The target is a DUF4286 domain-containing protein from Bacteroidales, and the sequence used here may represent only one domain of it. Its binding site spans several β-strands, an adjoining helix and nearby loops.

Target sequence: MIVYNTTFHAHNDAVERFLEWLRAEYIPKATVDGRLSEPRLTLVLNAEESDGRNYSLQFRASDVDTLRAWYEEVGDDLVEEMAKRFGHQVAGFSTLLEEVDL

The starting design is a minibinder of 91 residues: DVERIMRIIREVVEEVRDSPDDRRERHIDDDGFSLFIDARKEDGTLRVKIRLRVGNIIFIVYGEVDENDPDEFEEFYRVLWNALKAALALI

The predicted pose of the binder on its target:
Amino acid sequence: MIVYNTTFHAHNDAVERFLEWLRAEYIPKATVDGRLSEPRLTLVLNAEESDGRNYSLQFRASDVDTLRAWYEEVGDDLVEEMAKRFGHQVAGFSTLLEEVDL
Amino acid sequence: DVERIMRIIREVVEEVRDSPDDRRERHIDDDGFSLFIDARKEDGTLRVKIRLRVGNIIFIVYGEVDENDPDEFEEFYRVLWNALKAALALI
């Protein structure tokens, strides 16, 4: 199983709108076809960054090929929508992680 | 190497903003990372698309900035710098 992690930095002026959009639009659209599942949204605790906040959004996917297909078909459009809605106030980056059995 | 990546991004964005050109792409494929930047003017707005790969980490940024508002550019760079700094702290 692959964990698709995206960390977003959101300027304080945009945080509330961004979180509302993530809950209402991004997460439902990202998971509707079942290729991504188990969304988890967390605040990155960092007291030194006062002009914005960092949020981690994670999904599970079965493998890298499934995630790649999802990104090409769905993910790229969601990132473009984010940019149009929030302009210069939100940026994100993604990390691919593989689950290791405990 | 956040500073080098940010310097390249700023150079491309400001070249488009400050010139009659309406679009510029930059591709850098170096040992350990690849960087793609596409900046273009559209109706008074500068649209920026960035794809950066460092190992198995992929950064994708898409931003829009009023080309005539210097405060929006500095906010964009600060947001981007904070995002990149946070990303690279995970590796």
């Amino acid at each position: 199983m692959i964990v698709y992690n995206t960390t977003f930095h959101a300027h304080n002026d945009a945080v509330e709108r961004f979180l509302e959009w993530l809950r209402a639009e991004y997460i439902p659209k990202a998971t509707v076809d079942g290729r991504l599942s188990e969304p988890r949204l967390t605040l990155v605790l960092n007291a030194e960054e006062s002009d914005g906040r960092n949020y981690s959004l994670q999904f599970r996917a079965s493998d890298v090929d499934t995630l790649r297909a999802w990104y090409e078909e769905v993910g790229d459009d969601l990132v473009e929508e984010m940019a149009k809605r929030f302009g210069h106030q939100v940026a994100g980056f993604s990390t691919l992680l593989e689950e290791v059995d405990l | 190497d956040v500073e080098r990546i940010m310097r390249i991004i700023r150079e491309v964005v400001e070249e488009v903003r400050d010139s009659p050109d309406d679009r510029r792409e930059r591709h850098i494929d170096d040992d350990g990372f690849s960087l793609f930047i596409d900046a273009r003017k559209e109706d008074g707005t500068l649209r920026v698309k960035i794809r950066l790969r460092v190992g198995n980490i992929i950064f994708i940024v898409y931003g829009e900035v009023d080309e005539n508002d210097p405060d929006e550019f500095e906010e964009f760079y600060r947001v981007l710098w904070n995002a990149l700094k946070a990303a690279l702290a995970l590796i």

This binder meets the site mainly through its fourth strand and second helix. The fourth strand lies against target Tyr71, Val79, Glu80, Ala83, Lys84 and His88 and reaches Phe93 and Thr95. The second helix crosses target His9, His11 and the stretch from His88 to Phe93. All structures and binding effects described here are computed, and should be read as plausible estimates that no experiment has measured. Every substitution is in the binder, and each variant is made from the running best, which is initially the starting design.

L80W replaces a leucine in the second helix that only grazes target Ala91. Judged against the running best, the variant's predicted hold on the target is looser. No reliable binding arrangement emerges, so the tryptophan's contacts are unknown. A leucine with so little exposure to the target may mainly serve the binder's own core, where an indole could be too bulky.

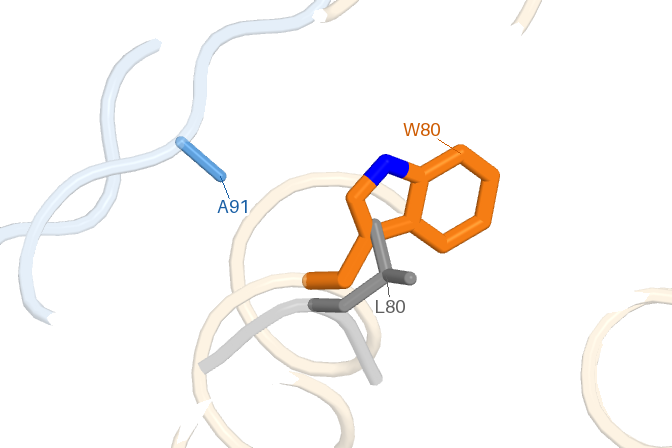
L80W is shown near target Ala91, with the old side chain in gray, the new one in orange and target residues in blue. Only one of the repeated predictions is pictured each time, with dashes for its possible hydrogen bonds; the description keeps to bonds found in a majority of the models.

I60L/E64S/F76L/L90E alters both binding elements. In the fourth strand, binder Ile60 rests on target Tyr71, while binder Glu64 lies against target Lys84 and makes a backbone hydrogen bond to target His88. In the second helix, binder Phe76 also meets that histidine, and binder Leu90 brushes target Thr7. The combination makes for a worse binder in the prediction. Its placement on the target is uncertain, and the loss cannot be assigned to any one substitution.

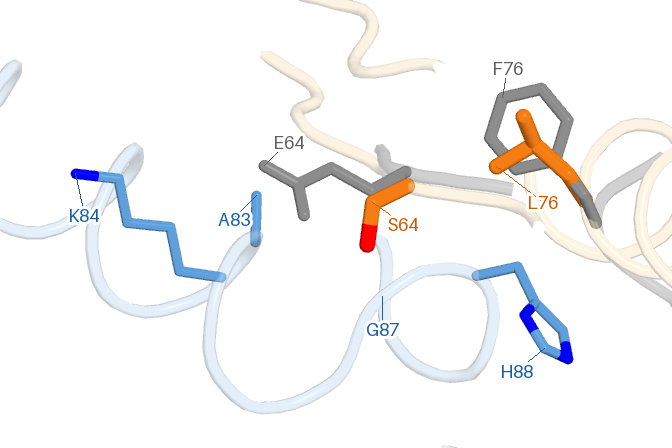
E64S and F76L are shown with target Ala83, Lys84, Gly87 and His88.

K49Y/R51M/I58L/F76L pairs the same change at binder Phe76, the neighbour of target His88, with changes at the fringe of the interface. Binder Lys49 and Arg51, in the third strand, lightly touch target Asp76 and Tyr71 respectively, and binder Ile58, in the fourth, skims target Ser94. Under this variant, interaction with the target is expected to be strongly disfavoured. Again the complex is too uncertain to interpret. F76L is common to both combinations, which makes it a suspect, although neither isolates it.

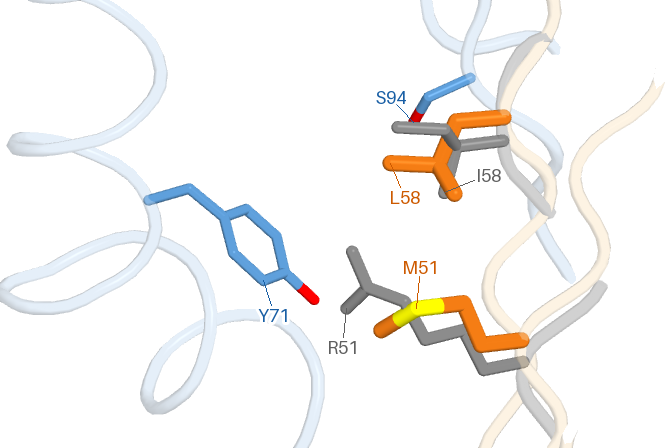
I58L and R51M appear with target Tyr71 and Ser94.

I60D puts a carboxylate in place of the fourth-strand isoleucine that rests on target Tyr71. For predicted binding, the substitution is essentially inconsequential. The aspartate hydrogen-bonds to the tyrosine, whose hydroxyl makes it a partner for polar groups as well as hydrocarbon. Meanwhile, binder Arg47 loses its salt bridge to target Glu80, and binder Glu64 loses its packing against target Lys84. Gains and losses may cancel, and the starting design remains the running best.

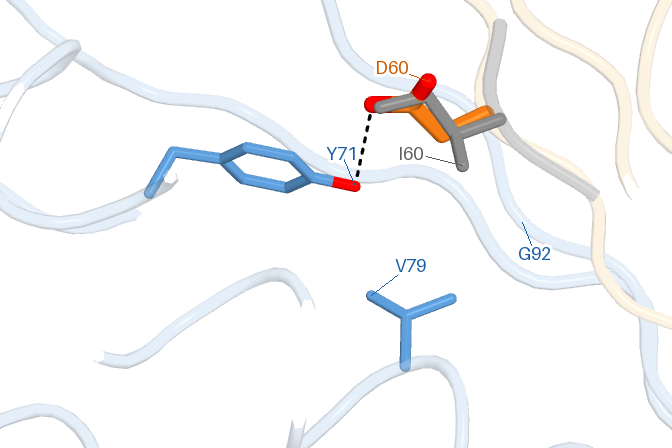
I60D is drawn with target Tyr71, Val79 and Gly92.

K49E reverses the charge of the third-strand lysine that lies just within reach of target Asp76. With K49E, the binder may well bind much as before, according to the prediction. The glutamate finds no persistent partner, while binder Arg78 gains some packing against target Asp51. Indifference to a charge reversal suggests that the lysine contributes little to recognition. The substitution is not kept.

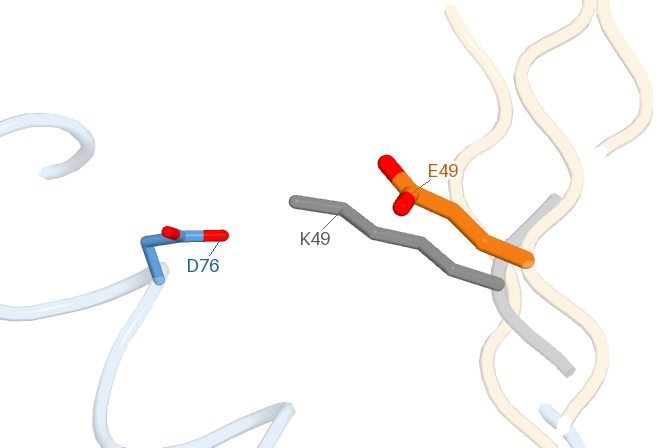
K49E is shown beside target Asp76.

R51W exchanges the third-strand arginine that grazes target Tyr71 for a large aromatic residue. For this variant, the computed strength of binding shrinks. Tryptophan can in principle stack against tyrosine, but no dependable complex is obtained, and the arginine's faint contact does not explain the loss.

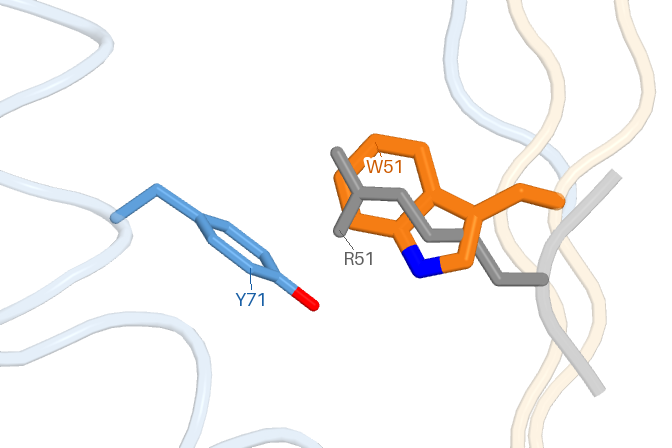
R51W is shown beside target Tyr71.

F59M/Y62R/R78S/A83V changes residues that are all in direct contact with the site. In the fourth strand, binder Phe59 lies on target Phe93, and binder Tyr62 covers target Val79, Glu80 and Ala83. In the second helix, binder Arg78 forms a salt bridge with target Asp51, and binder Ala83 sits on target Ala91 and Phe93. Judged against the running best, the modelled hold on the target is far firmer, and this variant takes its place.

Binder Met59 preserves the contact with target Phe93. Binder Arg62 still lies against target Val79 but now forms salt bridges to target Asp76 and Glu80, a natural match for a helix face that carries acids beside a hydrophobic residue. Binder Ser78 holds target Asp51 by a hydrogen bond, and binder Val83 extends the alanine's contacts to target His9 and Gly92. Elsewhere, binder Ile57 reaches target Phe93, binder Glu75 hydrogen-bonds to target Gln89, and binder Arg47 is no longer close to the like charge of target Lys84. Better charge matching and fuller packing are both plausible causes, but their shares cannot be separated.

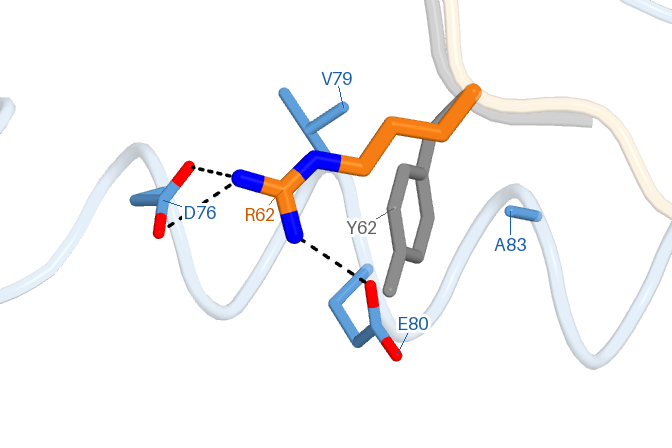
Y62R is shown with target Asp76, Val79, Glu80 and Ala83.

N56P changes a loop asparagine that lightly touches target Ser94, Thr95 and Leu96. Against the target, it makes for a virtually unchanged binder in the prediction. The proline still skims the serine and threonine. Binder Glu64 gains a salt bridge to target Lys84, but binder Arg47 again approaches that lysine's positive charge. The loop appears to tolerate a more rigid residue without profiting from it, and the asparagine stays.

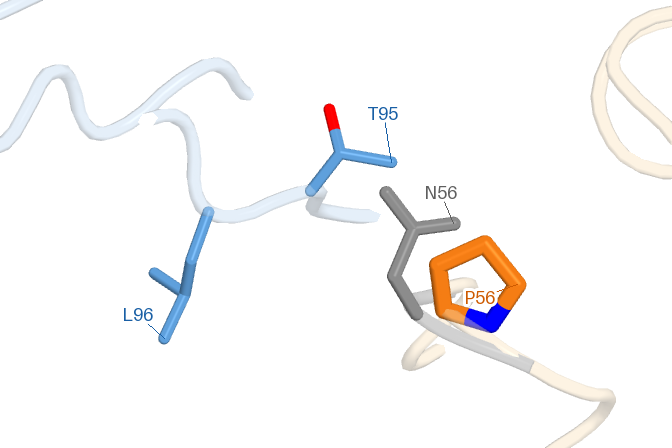
N56P appears with target Thr95 and Leu96.

L90G removes a side chain at the end of the second helix, which in the running best lies against target Phe93. Under this variant, interaction with the target is predicted to be disfavoured. The glycine makes no lasting contact. The likely cost is the loss of hydrophobic cover for the aromatic ring, perhaps compounded by glycine's poor ability to hold a helix.

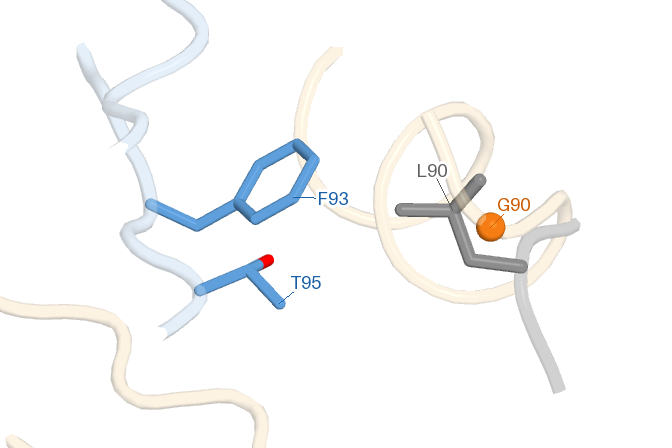
L90G is drawn with target Phe93 and Thr95.

E72R reverses the charge of a second-helix glutamate that lies against target His88. For modelled binding, the substitution is harmful. The arginine touches the same histidine, so the contacts alone do not explain the result. An acid may simply be a better neighbour for an imidazole, which can carry positive charge.

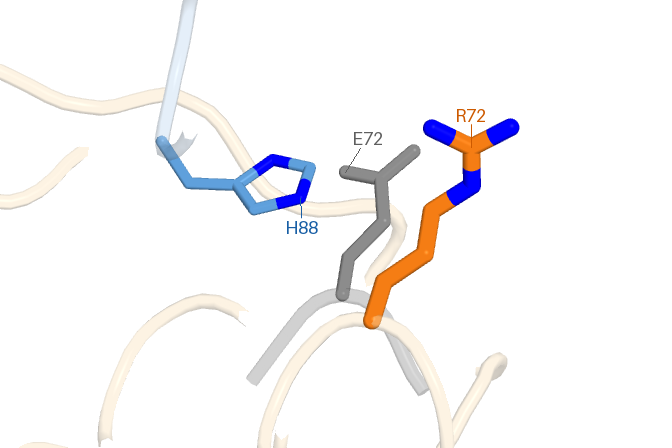
E72R is shown beside target His88.

K85I replaces a second-helix lysine that forms a salt bridge with Glu48 in a target loop. With K85I, the binder is expected to bind less avidly. The isoleucine has no stable contact with the target. It can neither reach as far as lysine nor complement the acid, so an ion pair seems to be given up for nothing.

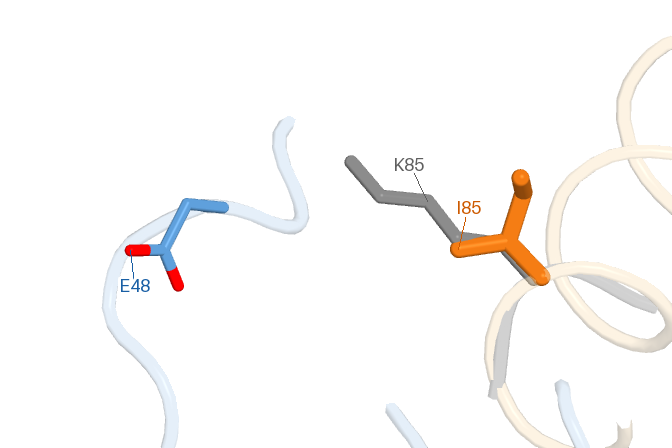
K85I is shown beside target Glu48.

E64L replaces a fourth-strand glutamate that, in the running best, only brushes target Ala83, Lys84, Gly87 and His88. For this variant, the predicted strength of binding grows, and it becomes the running best. The leucine's backbone hydrogen-bonds to target His88, restoring a link seen in the starting design. Because that bond belongs to the main chain, the side chain presumably acts indirectly. A nonpolar residue may settle more easily by the end of the target helix than a carboxylate without a steady partner.

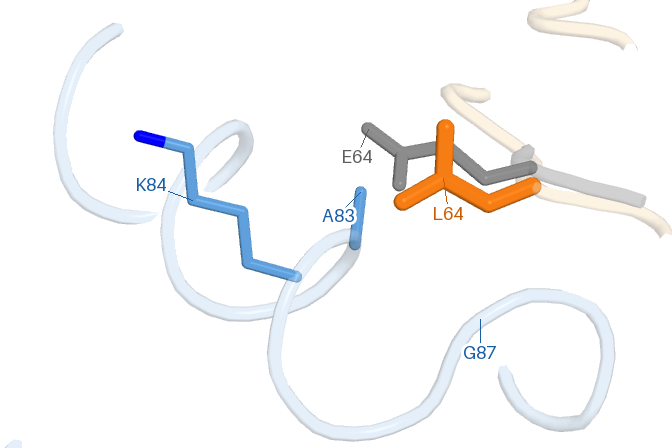
E64L appears with target Ala83, Lys84 and Gly87.

V79F enlarges a second-helix valine that nestles among target His9, His11, Gln89 and Val90. Judged against the running best, the computed hold on the target is far looser. The binder can no longer be placed with confidence. Valine probably fills the available space already, so that a phenyl ring would force the helix away from the target's sheet.

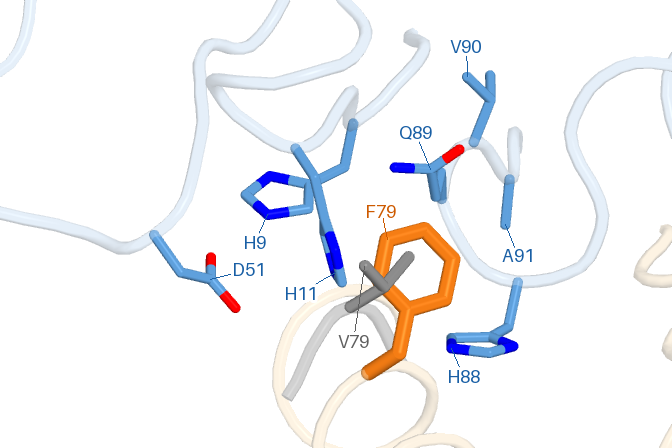
V79F is shown among target His9, His11, Asp51, His88, Gln89, Val90 and Ala91.

G63Y adds a large side chain to the fourth strand, where the glycine just touches target Gly87. The substitution makes for a much worse binder in the prediction. Yet the tyrosine lies against target Gly87 and His88, and binder Leu64 gains contact with target Lys84. These additions do not account for the loss. The ring may strain a close approach of the backbones that glycine permits, a reminder that added contact need not mean better fit.

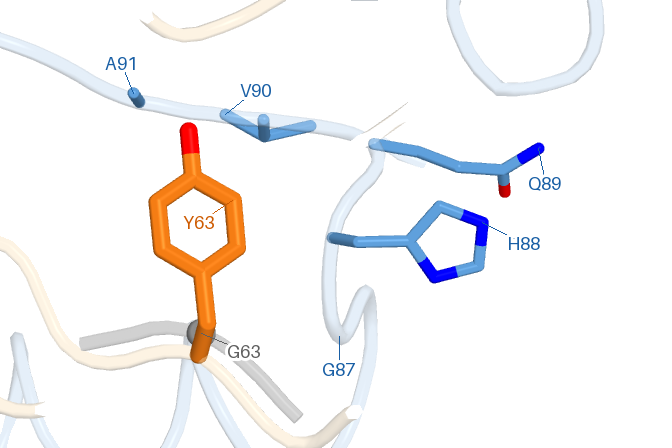
G63Y is drawn with the target segment from Gly87 to Ala91.

S78K replaces the second-helix serine that hydrogen-bonds to target Asp51. Under this variant, interaction with the target is expected to be heavily disfavoured. The lysine does form a salt bridge with the aspartate, and binder Val79 gains contact with target Ala91, but binder Asn82 loses its own hydrogen bond to the aspartate. A long, flexible cation may disrupt a compact arrangement of short polar residues. This fits the earlier replacement of arginine here, although that change came with others.

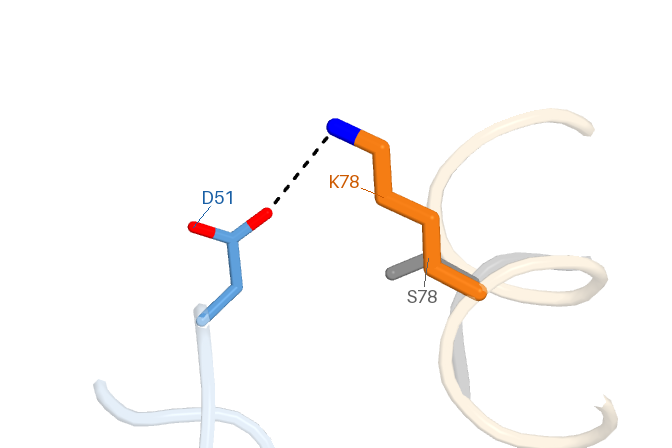
S78K is shown beside target Asp51.

E75L changes a second-helix glutamate that lies on target His11 and His88, hydrogen-bonds to target His88 and Gln89, and sits near the like charge of target Asp13. For predicted binding, the substitution is harmful. Leucine keeps the packing against the histidines, and binder Val79 again reaches target Ala91, but the hydrogen bonds disappear. They seem to be worth more than relief from the nearby negative charge.

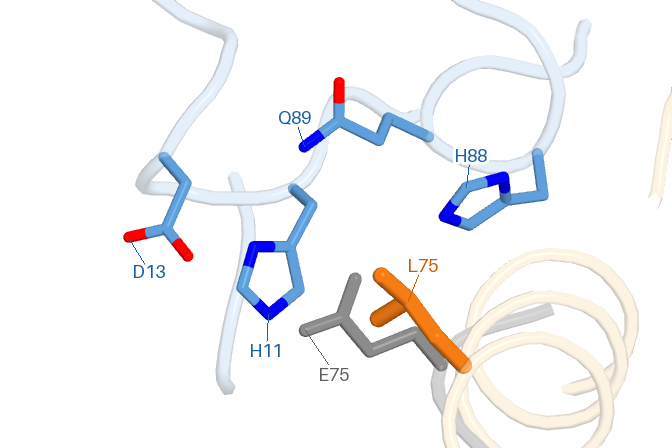
E75L appears with target His11, Asp13, His88 and Gln89.

S78T adds a methyl group to the binder serine that hydrogen-bonds to target Asp51. With S78T, the prediction is that the binder holds the target less avidly. The threonine touches the aspartate without making the hydrogen bond. Its branching may turn the hydroxyl away, and it is also less suited to a helix. Together with the lysine result, this suggests that the position needs a small, precisely aimed donor.

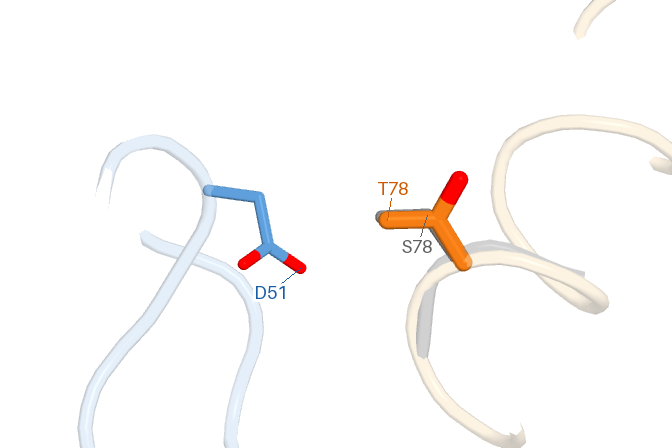
S78T is shown beside target Asp51.

I60D is now made in a running best that carries F59M/Y62R/E64L/R78S/A83V, with binder Ile60 still resting on target Tyr71. For this variant, the modelled strength of binding grows, and the substitution is kept. The aspartate hydrogen-bonds to the tyrosine as before, despite lying near the like charge of target Asp76, and binder Ile58 gains contact with target Leu96. This time the salt bridge from binder Arg47 to target Glu80 survives. Binder Arg62, close by on the same strand, may also offset the added negative charge. The value of a substitution evidently can depend on its neighbours.

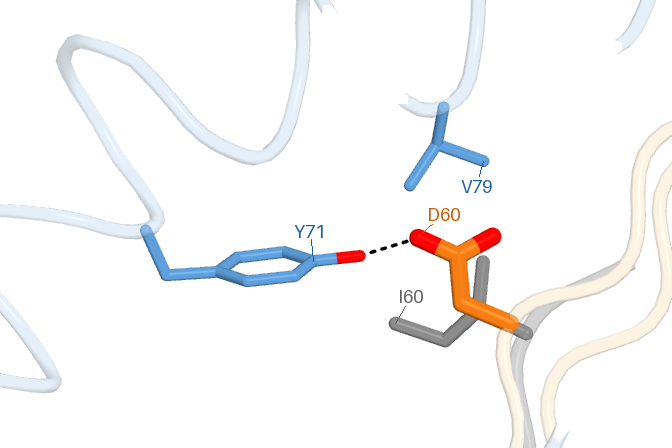
I60D is drawn with target Tyr71 and Val79.

The best design overall carries F59M/I60D/Y62R/E64L/R78S/A83V. It is predicted to bind far better than the starting design, and its interface is modelled with confidence.

Final sequence: DVERIMRIIREVVEEVRDSPDDRRERHIDDDGFSLFIDARKEDGTLRVKIRLRVGNIIMDVRGLVDENDPDEFEEFYSVLWNVLKAALALI

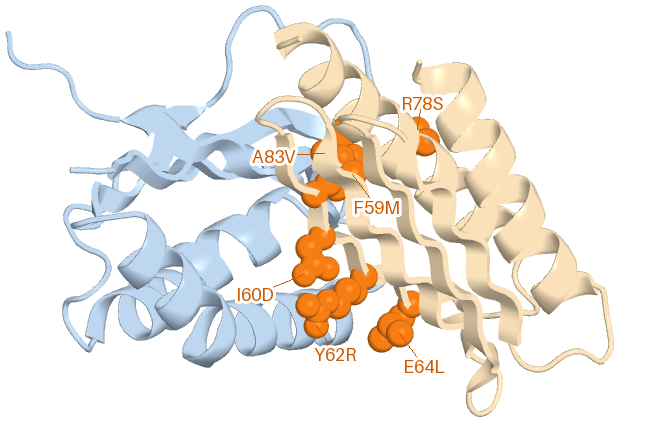
The whole final complex is shown with the target in pale blue, the binder in pale orange and the side chains that differ from the start as orange spheres.

The predictions favour a binder that lays a strand along this site, secured by backbone hydrogen bonds from binder Ile58 to target Ser94 and from binder Leu64 to target His88, with a helix packed alongside. Around target Ala91 and Phe93 they favour nonpolar side chains, supplied by binder Ile57, Met59, Val61, Val83, Ala87 and Leu90. Binder position 79 suits a compact residue such as valine, position 63 suits glycine, and position 64 does better with leucine than with glutamate.

The polar surroundings call for specific partners. In the best model, binder Arg47 and Arg62 answer the acids of the target helix, and binder Asp60 hydrogen-bonds to target Tyr71. The predictions also favour glutamates at binder positions 72 and 75 beside target His88, serine at 78 working with binder Asn82 on target Asp51, and lysine at 85 opposite target Glu48. They disfavour the large aromatics tried at binder positions 51, 63, 79 and 80, stripping the side chain from 90, a positive charge at 72, lysine or threonine at 78, and hydrocarbon in place of the polar groups at 75 and 85.